User: The target is the highly reducing polyketide synthase FUM1, from the Colletotrichum orbiculare species complex.

Target sequence: MSNEELSRAVRELSSNIVSLQSDETTSFLATHIGKTLCEFQLRREPGLDLQARLTDIGMDSLVSIEIRAWIRQWLGVDLATLENVGSGNLHKLAVTVQKRMMIAKHNSKT

Starting minibinder sequence: MEELRRLFRELNAVLAIYLYGPSEELREEVKYLIDRVINLSIEVLETEEDREIKREAYIILHRVVRAAYAQFGPEAADLPGVRRYARYAQ

Co-folded model of the target and the binder:
């Protein structure tokens, strides 16, 4: 799935707060964030463990800069570097992104 | 290759400190280390024949260049190492 297709899917998910809150959306986000982290490191990841520690996937200061910029550009939210590194695993990182999307949607309705 | 790995670890550590508490001194040290790592990566790619060693240097090179653009934006192209990378990658 391209970044443009992902951004479109996220906009569609964001149109409905119930869909945006769902565990399916959490898993969707975790999977795509994880694939992108692997791409930044030029690594192949045939099986992605959403519960693996981010450090075990290779999260470091370089990757944290790139993933922050990518999340802002394609997912529409900005996580400070300490927030993305401090999440622990892909699932928790996705939950953080999901919460920020819900906050952003709430603010934009006003 | 050992020096490249050490410089890359040093860049990672200094960058982590910089991201936590930015300063002009740390910013310049990060830029310096980026240049050092890029130049040494290219040297490894040009002089080493071991495929796995070359692959590691290739990965380091591309990751550092991408991080430079992500952190500094278009101004990353003004770094001498990034300019060398652009010519090398042609």
């Amino acid at each position: 799935m391209s970044n443009e297709e992902l951004s479109r899917a996220v906009r569609e998910l964001s149109s409905n707060i119930v869909s945006l809150q769902s565990d399916e959306t959490t898993s969707f986000l975790a999977t795509h964030i994880g694939k992108t982290l692997c791409e930044f490191q030029l690594r192949r990841e045939p099986g992605l463990d959403l519960q693996a520690r981010l450090t075990d996937i290779g999260m470091d200061s370089l990757v944290s800069i790139e993933i922050r910029a990518w999340i802002r550009q394609w997912l529409g939210v900005d996580l400070a570097t300490l927030e993305n590194v401090g999440s622990g695993n892909l699932h928790k990182l996705a939950v953080t992104v999901q919460k920020r999307m819900m906050i952003a949607k709430h603010n934009s309705k006003t | 290759m050992e020096e490249l790995r050490r410089l890359f670890r040093e860049l990672n550590a200094v960058l982590a400190i910089y991201l936590y508490g930015p300063s002009e001194e740390l910013r310049e040290e990060v830029k310096y280390l980026i240049d050092r790592v890029i130049n040494l990566s290219i040297e490894v790619l040009e002089t080493e024949e071991d495929r796995e060693i070359k692959r590691e240097a290739y990965i380091i090179l591309h990751r550092v260049v991408r991080a430079a653009y992500a952190q500094f934006g278009p101004e990353a192209a003004d770094l001498p190492g990034v300019r060398r990378y652009a010519r090398y990658a042609q």

Model: All structures and binding outcomes discussed here are computed predictions, not measurements.

User: Do the binder substitutions R55I, R63Y and R66K improve predicted recognition of the target?

Model: No, predicted recognition worsens sharply. In the starting binder, Arg63 lies against the target's Gln41 and forms a salt bridge with its Asp60, while Arg55 and Arg66 only graze the surface. Tyrosine cannot keep that charge pairing, but the candidate has no reliable placement on the target, and no single substitution can be blamed.

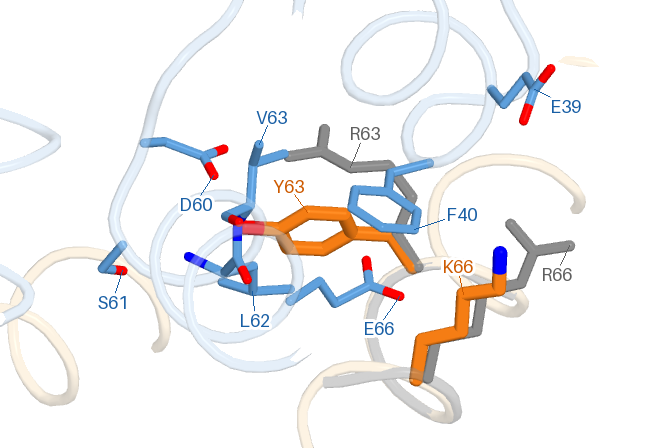
R63Y and R66K overlaid on the earlier pose near target Phe40, Asp60 and Glu66, with old side chains gray, new ones orange and target residues blue. Dashes in these pictures mark polar contacts in a single prediction; the discussion ignores those that don't recur across predictions.

User: If the starting design acquires L15G and Q71K, which way does predicted binding move?

Model: Most likely far downward. On the binder's first helix, Leu15 nestles against target Ser61, Leu62 and Ile65, and on its third, Gln71 also meets Ile65. Glycine removes a side chain and tends to loosen helices, while lysine brings charge to a hydrophobic spot. Either could explain why no convincing complex emerges.

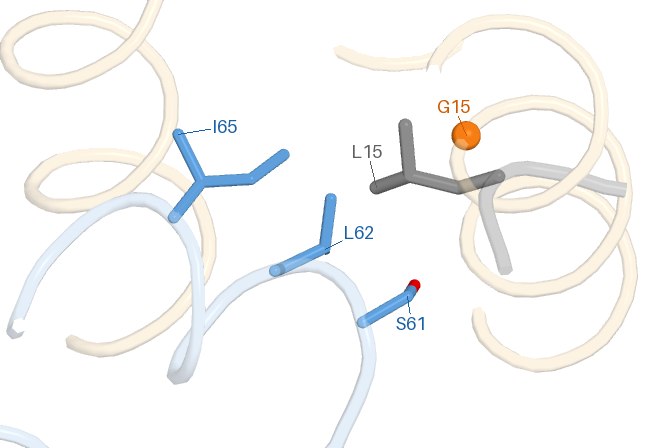
L15G beside target Ser61, Leu62 and Ile65.

User: Do L15V and I59V reduce the binder's predicted affinity?

Model: No, predicted affinity increases, and this becomes the best design so far. Binder Val15 keeps target Ser61 and Leu62 but gives up Ile65, and Val59 rests on target Leu42 as isoleucine did. Slightly smaller hydrophobic side chains may let the helices settle more comfortably, though the contacts don't show which substitution helps.

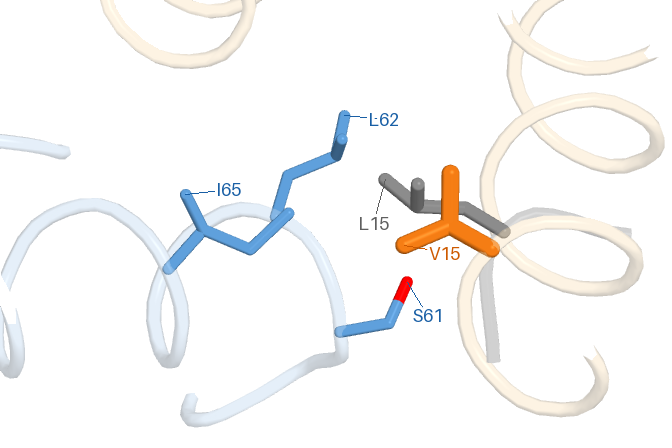
L15V with target Ser61, Leu62 and Ile65.

User: How is modelled binding affected by L11K and V64A?

Model: Very negatively. Binder Leu11 and Val64 only brush target Leu62, yet with both replaced the binder finds no dependable position. They may help enclose that leucine or support the binder's own fold, jobs for which a charged lysine and a small alanine are poorly suited.

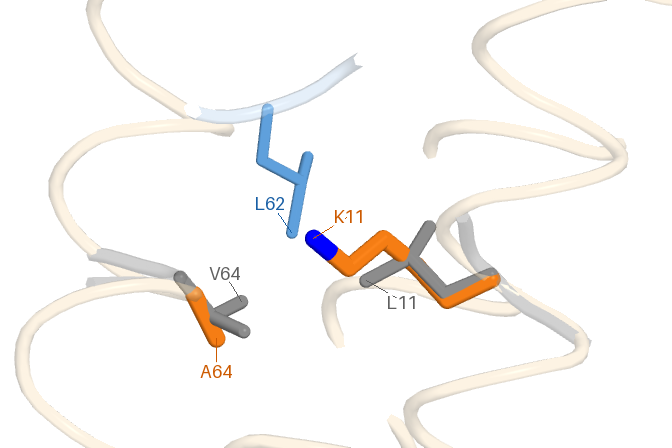
L11K and V64A superimposed on the earlier pose beside target Leu62.

User: Is L19Y likely to hurt the interaction?

Model: Yes, it is predicted to hurt. Leu19, on the binder's first helix, packs against target Ile65. Tyrosine keeps that contact and reaches target Thr81, while target Leu62 loses binder Val15 and gains Leu11. The larger ring may shift the helix, and its extra reach brings no net benefit.

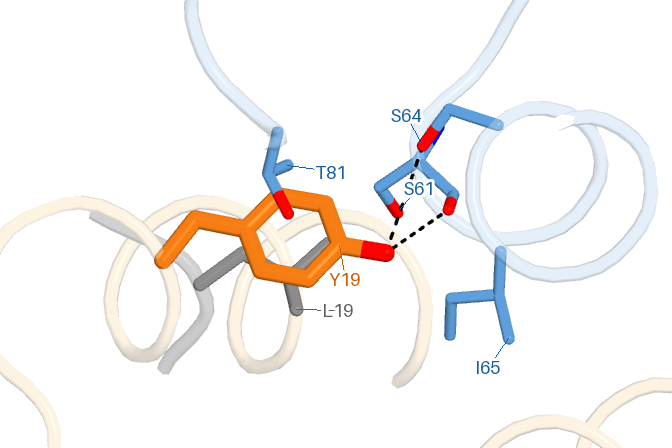
L19Y near target Ser61, Ser64, Ile65 and Thr81.

User: Does L45I improve predicted recognition?

Model: No, predicted recognition is essentially unaffected. Position 45 is on the binder's second helix, where neither leucine nor isoleucine makes lasting contact with the target. Binder His62 picks up target Leu42 without apparent benefit, and the substitution is not kept.

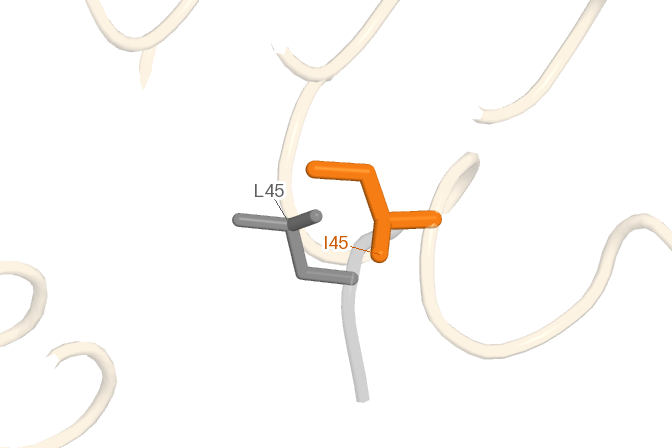
L45I, with no target residue close enough to be drawn.

User: Suppose the best design so far takes on F8R and R55L. Where does predicted binding go?

Model: Downward, most likely. Binder Phe8 covers target Leu62, and binder Arg55 at this stage donates a hydrogen bond to the backbone of target Leu42. The pair trades an aromatic ring for a charge and removes that donor. Both losses could matter, but the candidate's placement is too uncertain to tell.

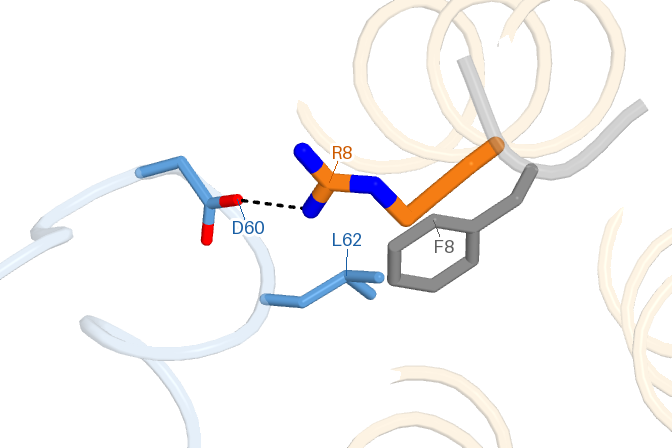
F8R next to target Asp60 and Leu62.

User: Does A70V lower predicted affinity?

Model: No, predicted affinity rises, so Val70 is carried forward. Alanine at this spot on the binder's third helix already touches target Ile65, and valine plausibly covers that hydrophobic side chain more fully. Binder His62 also meets target Leu42, but it did so with L45I to no effect, which makes the added valine bulk the likelier explanation.

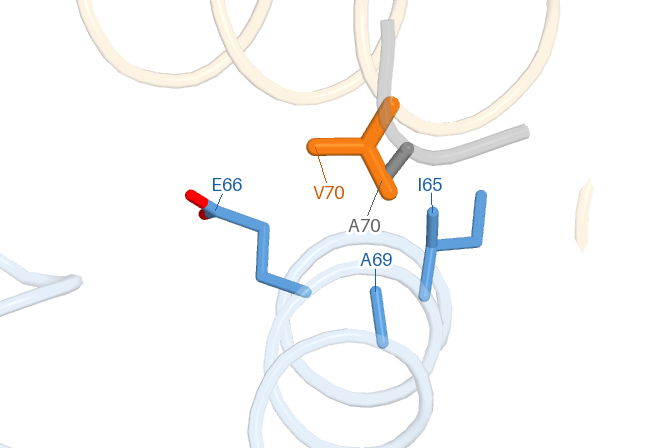
A70V beside target Ile65, Glu66 and Ala69.

User: What do I38V and R63I do to modelled binding?

Model: They improve it in the prediction, and both are kept. Binder position 38, on the second helix, has no persistent target contact either way. Binder Ile63 gives up arginine's salt bridge to target Asp60, retains Gln41 and adds Leu62 and Val63, while binder Leu11 closes onto Leu62. Hydrophobic packing may be worth more here than the charge pair, although this candidate doesn't separate the substitutions.

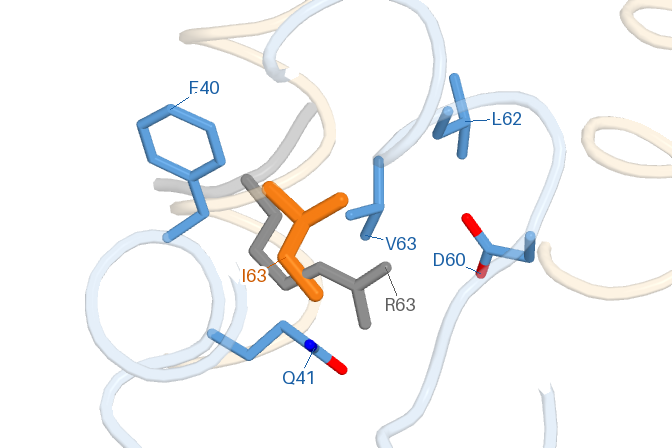
R63I among target Phe40, Gln41, Asp60, Leu62 and Val63.

User: Are F8Y, R66N and Q71E likely to harm the interaction?

Model: No, together they are predicted to help, giving a new best design so far. Binder Tyr8 keeps a ring on target Leu62 and adds a hydrogen bond to target Asp60, which binder Asn12 now bonds to as well. Binder Glu71 lies on target Ile65 as glutamine did.

There are losses too: binder Asn66 only skims target Glu66, where arginine had formed a salt bridge, and binder Ile63 leaves Leu62. The bonds to Asp60 may outweigh these, but the credit belongs to the set.

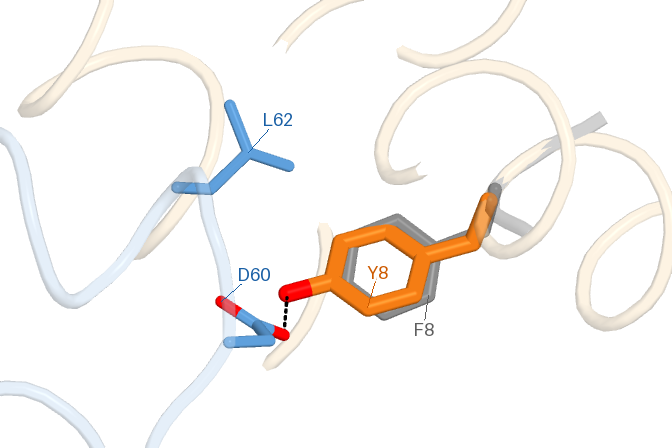
F8Y with target Asp60 and Leu62.

User: Do Y8V, I63V and A67E give better predicted recognition?

Model: No, predicted recognition is far worse, with no trustworthy bound arrangement. Valine at binder position 8 lacks the ring and hydroxyl that engage target Leu62 and Asp60, and at 63 it offers less to target Gln41 and Val63. Binder Ala67 sits against target Leu62 and Ile65, where a glutamate would probably be partly buried. Any of these could contribute.

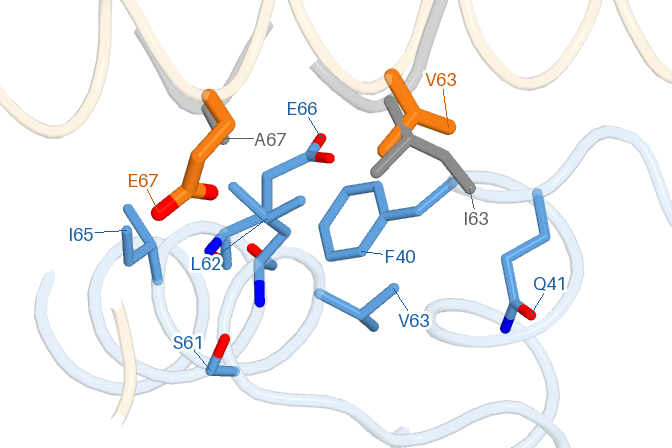
I63V and A67E overlaid on the earlier pose near target Gln41, Leu62, Val63 and Ile65.

User: With L11F and E71D added to the best design so far, which direction does predicted binding take?

Model: Steeply downward, most likely. Binder Leu11 fits against target Leu62, where a rigid phenylalanine ring may be too bulky. Aspartate at binder position 71 has less carbon chain than glutamate to lay on target Ile65. These remain guesses, since the complex cannot be modelled with confidence.

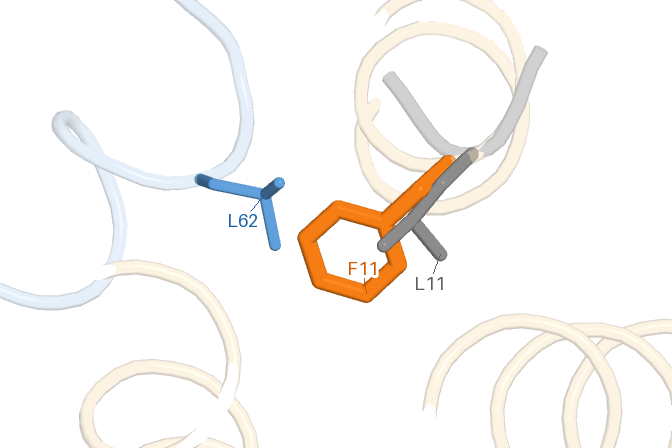
L11F superimposed on the earlier pose beside target Leu62.

User: Do Y8V and V15L reduce predicted affinity?

Model: Yes, predicted affinity drops greatly. Binder Leu15 reaches target Leu62 and Ile65 in addition to Ser61, but binder Val8 loses the bond to target Asp60 and hardly reaches Leu62. Binder Asn12 also loses a hydrogen bond to Ser61, and binder Ala67 parts from Leu62. Losing the ring and crowding position 15 may both unsettle this region.

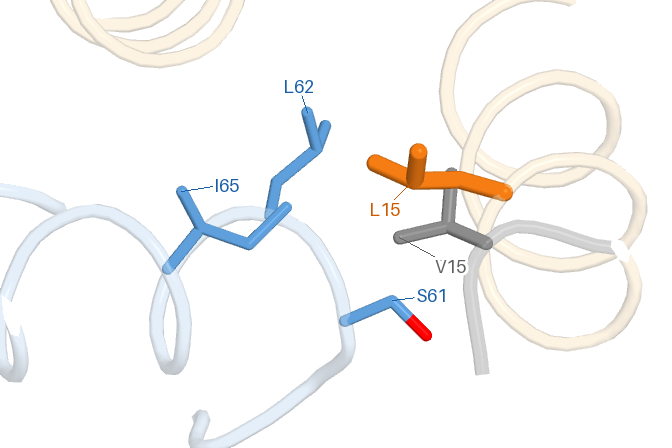
V15L against target Ser61, Leu62 and Ile65.

User: How does modelled binding respond to I63R?

Model: Very negatively. Binder Arg63 restores the salt bridge to target Asp60 and touches target Leu62 and Val63, but loses isoleucine's contact with Gln41. This lone reversal supports isoleucine as the source of the earlier gain with I38V. A compact hydrophobic side chain probably fits better, and arginine may compete with binder Tyr8 and Asn12 for Asp60.

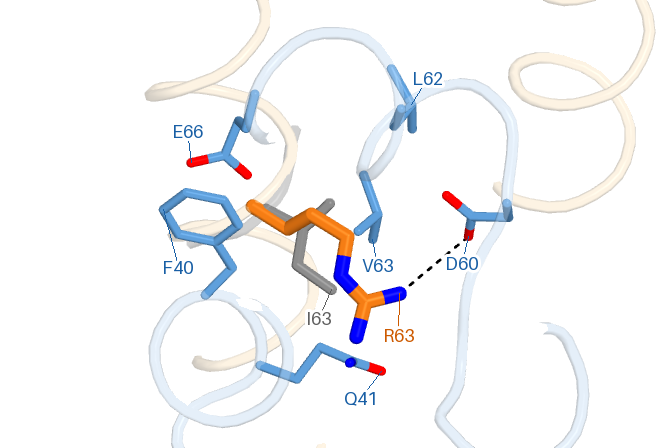
I63R amid target Gln41, Asp60, Leu62 and Val63.

User: Would L11A, R55D and E71D be expected to hurt the interaction?

Model: Yes, they are predicted to hurt it badly, leaving the binder without a credible docking position. In the binder, Ala11 offers target Leu62 less surface than leucine, Asp55 cannot donate arginine's hydrogen bond to the target's Leu42 backbone, and Asp71 shortens the side chain on target Ile65. Their individual costs can't be separated.

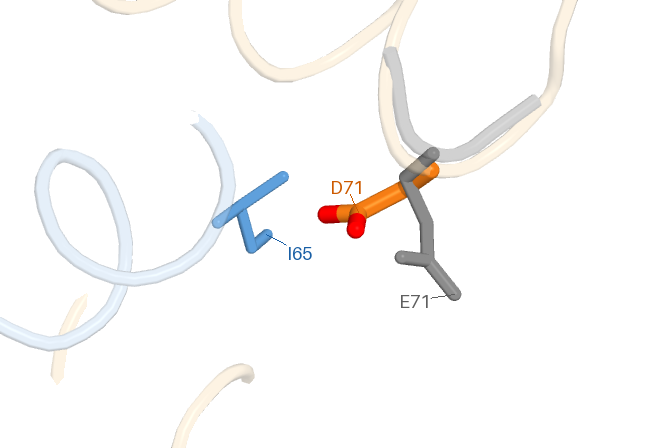
E71D overlaid on the earlier pose next to target Ile65.

User: Does predicted recognition improve with L19D and E71D?

Model: No, predicted recognition worsens. Binder Asp19 abandons target Ile65 for Thr81, while binder Asp71 still touches Ile65. Elsewhere, binder Asn66 gains target Glu66 and binder Ala67 loses target Leu62. Replacing leucine's hydrophobic cover with a charge is a plausible cause, though position 71 may share the blame.

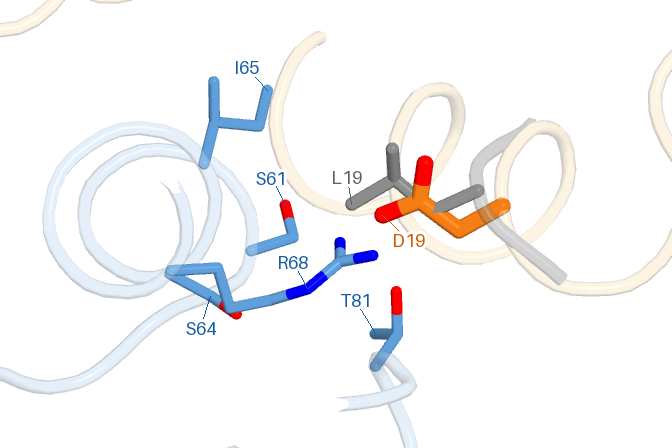
L19D near target Ile65, Arg68 and Thr81.

User: If the best design so far acquires A67V, where does predicted binding move?

Model: Probably nowhere, so alanine stays. Binder Val67 keeps target Leu62 and Ile65 and adds Glu66, but binder Glu71 loses its contact with Ile65. The site seems to accept a slightly larger hydrophobic residue, with the gain and loss perhaps cancelling.

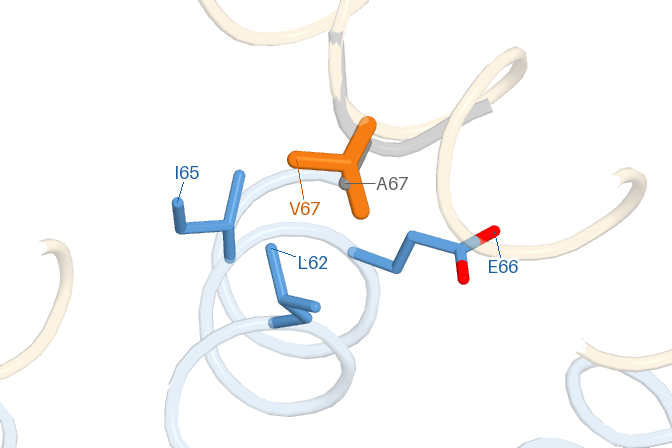
A67V beside target Leu62, Ile65 and Glu66.

User: Do L19Q and E71R weaken predicted affinity?

Model: Yes, predicted affinity decreases. Binder Gln19 touches target Thr81 instead of Ile65, and binder Arg71 only grazes Ile65, so both positions retreat from that hydrophobic side chain. Tyrosine, aspartate and glutamine at 19 all reach Thr81 in poorer candidates, which suggests that this contact is no substitute for leucine's fit on Ile65.

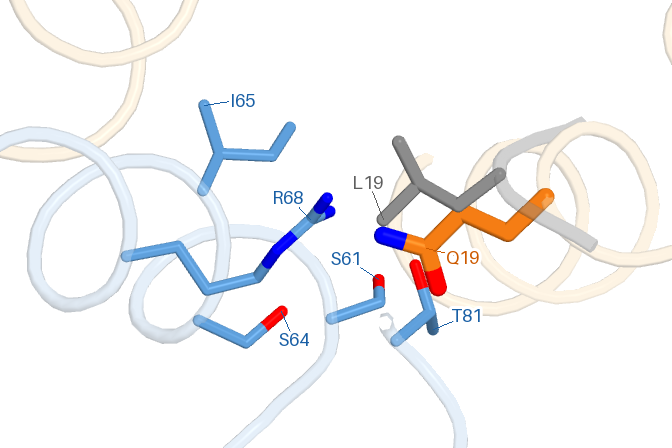
L19Q near target Ser64, Ile65, Arg68 and Thr81.

User: Which design is best overall?

Model: The one carrying F8Y, L15V, I38V, I59V, R63I, R66N, A70V and Q71E. It is predicted to bind far better than the starting design, with a confidently modelled interface.

Final sequence: MEELRRLYRELNAVVAIYLYGPSEELREEVKYLIDRVVNLSIEVLETEEDREIKREAYVILHIVVNAAYVEFGPEAADLPGVRRYARYAQ

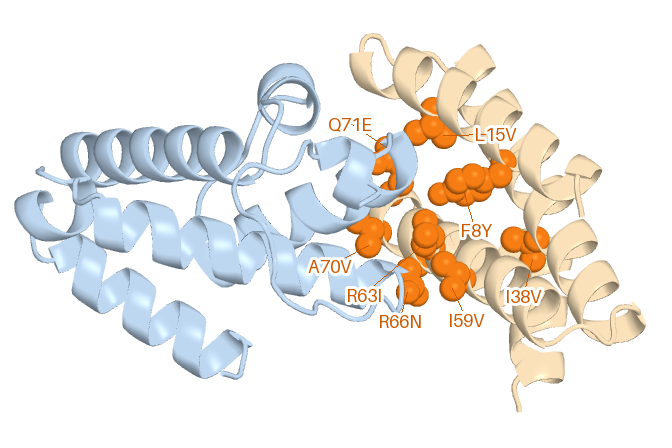
The final complex, with the target pale blue, the binder pale orange and side chains that differ from the start shown as orange spheres.

User: What does this target want from a binder?

Model: The predictions favor close hydrophobic cover of target Leu62 and Ile65 by the binder's first and third helices. Binder Tyr8 and Leu11 meet Leu62, Leu19 and Val70 meet Ile65, and a small residue at 67, alanine or valine, touches both. Binder Glu71 also rests on Ile65, though its individual value is untested.

Beside that patch, the favored design offers neutral hydrogen bonding groups: Tyr8 to target Asp60, and Asn12 to Asp60 and Ser61, with a compact Val15 against Ser61. Binder position 63 prefers isoleucine, against target Gln41 and Val63, to a salt-bridging arginine. Around target Leu42, binder Tyr58, Val59 and His62 supply packing, and Arg55 bonds to the backbone.

The predictions argue against bulky or polar replacements for binder Leu19 and against arginine at 63. Losing the ring at 8, resizing Leu11, putting charge at 11 or 67, replacing Arg55, and placing aspartate or a positive charge at 71 also look unwise, although those changes appear only in combinations.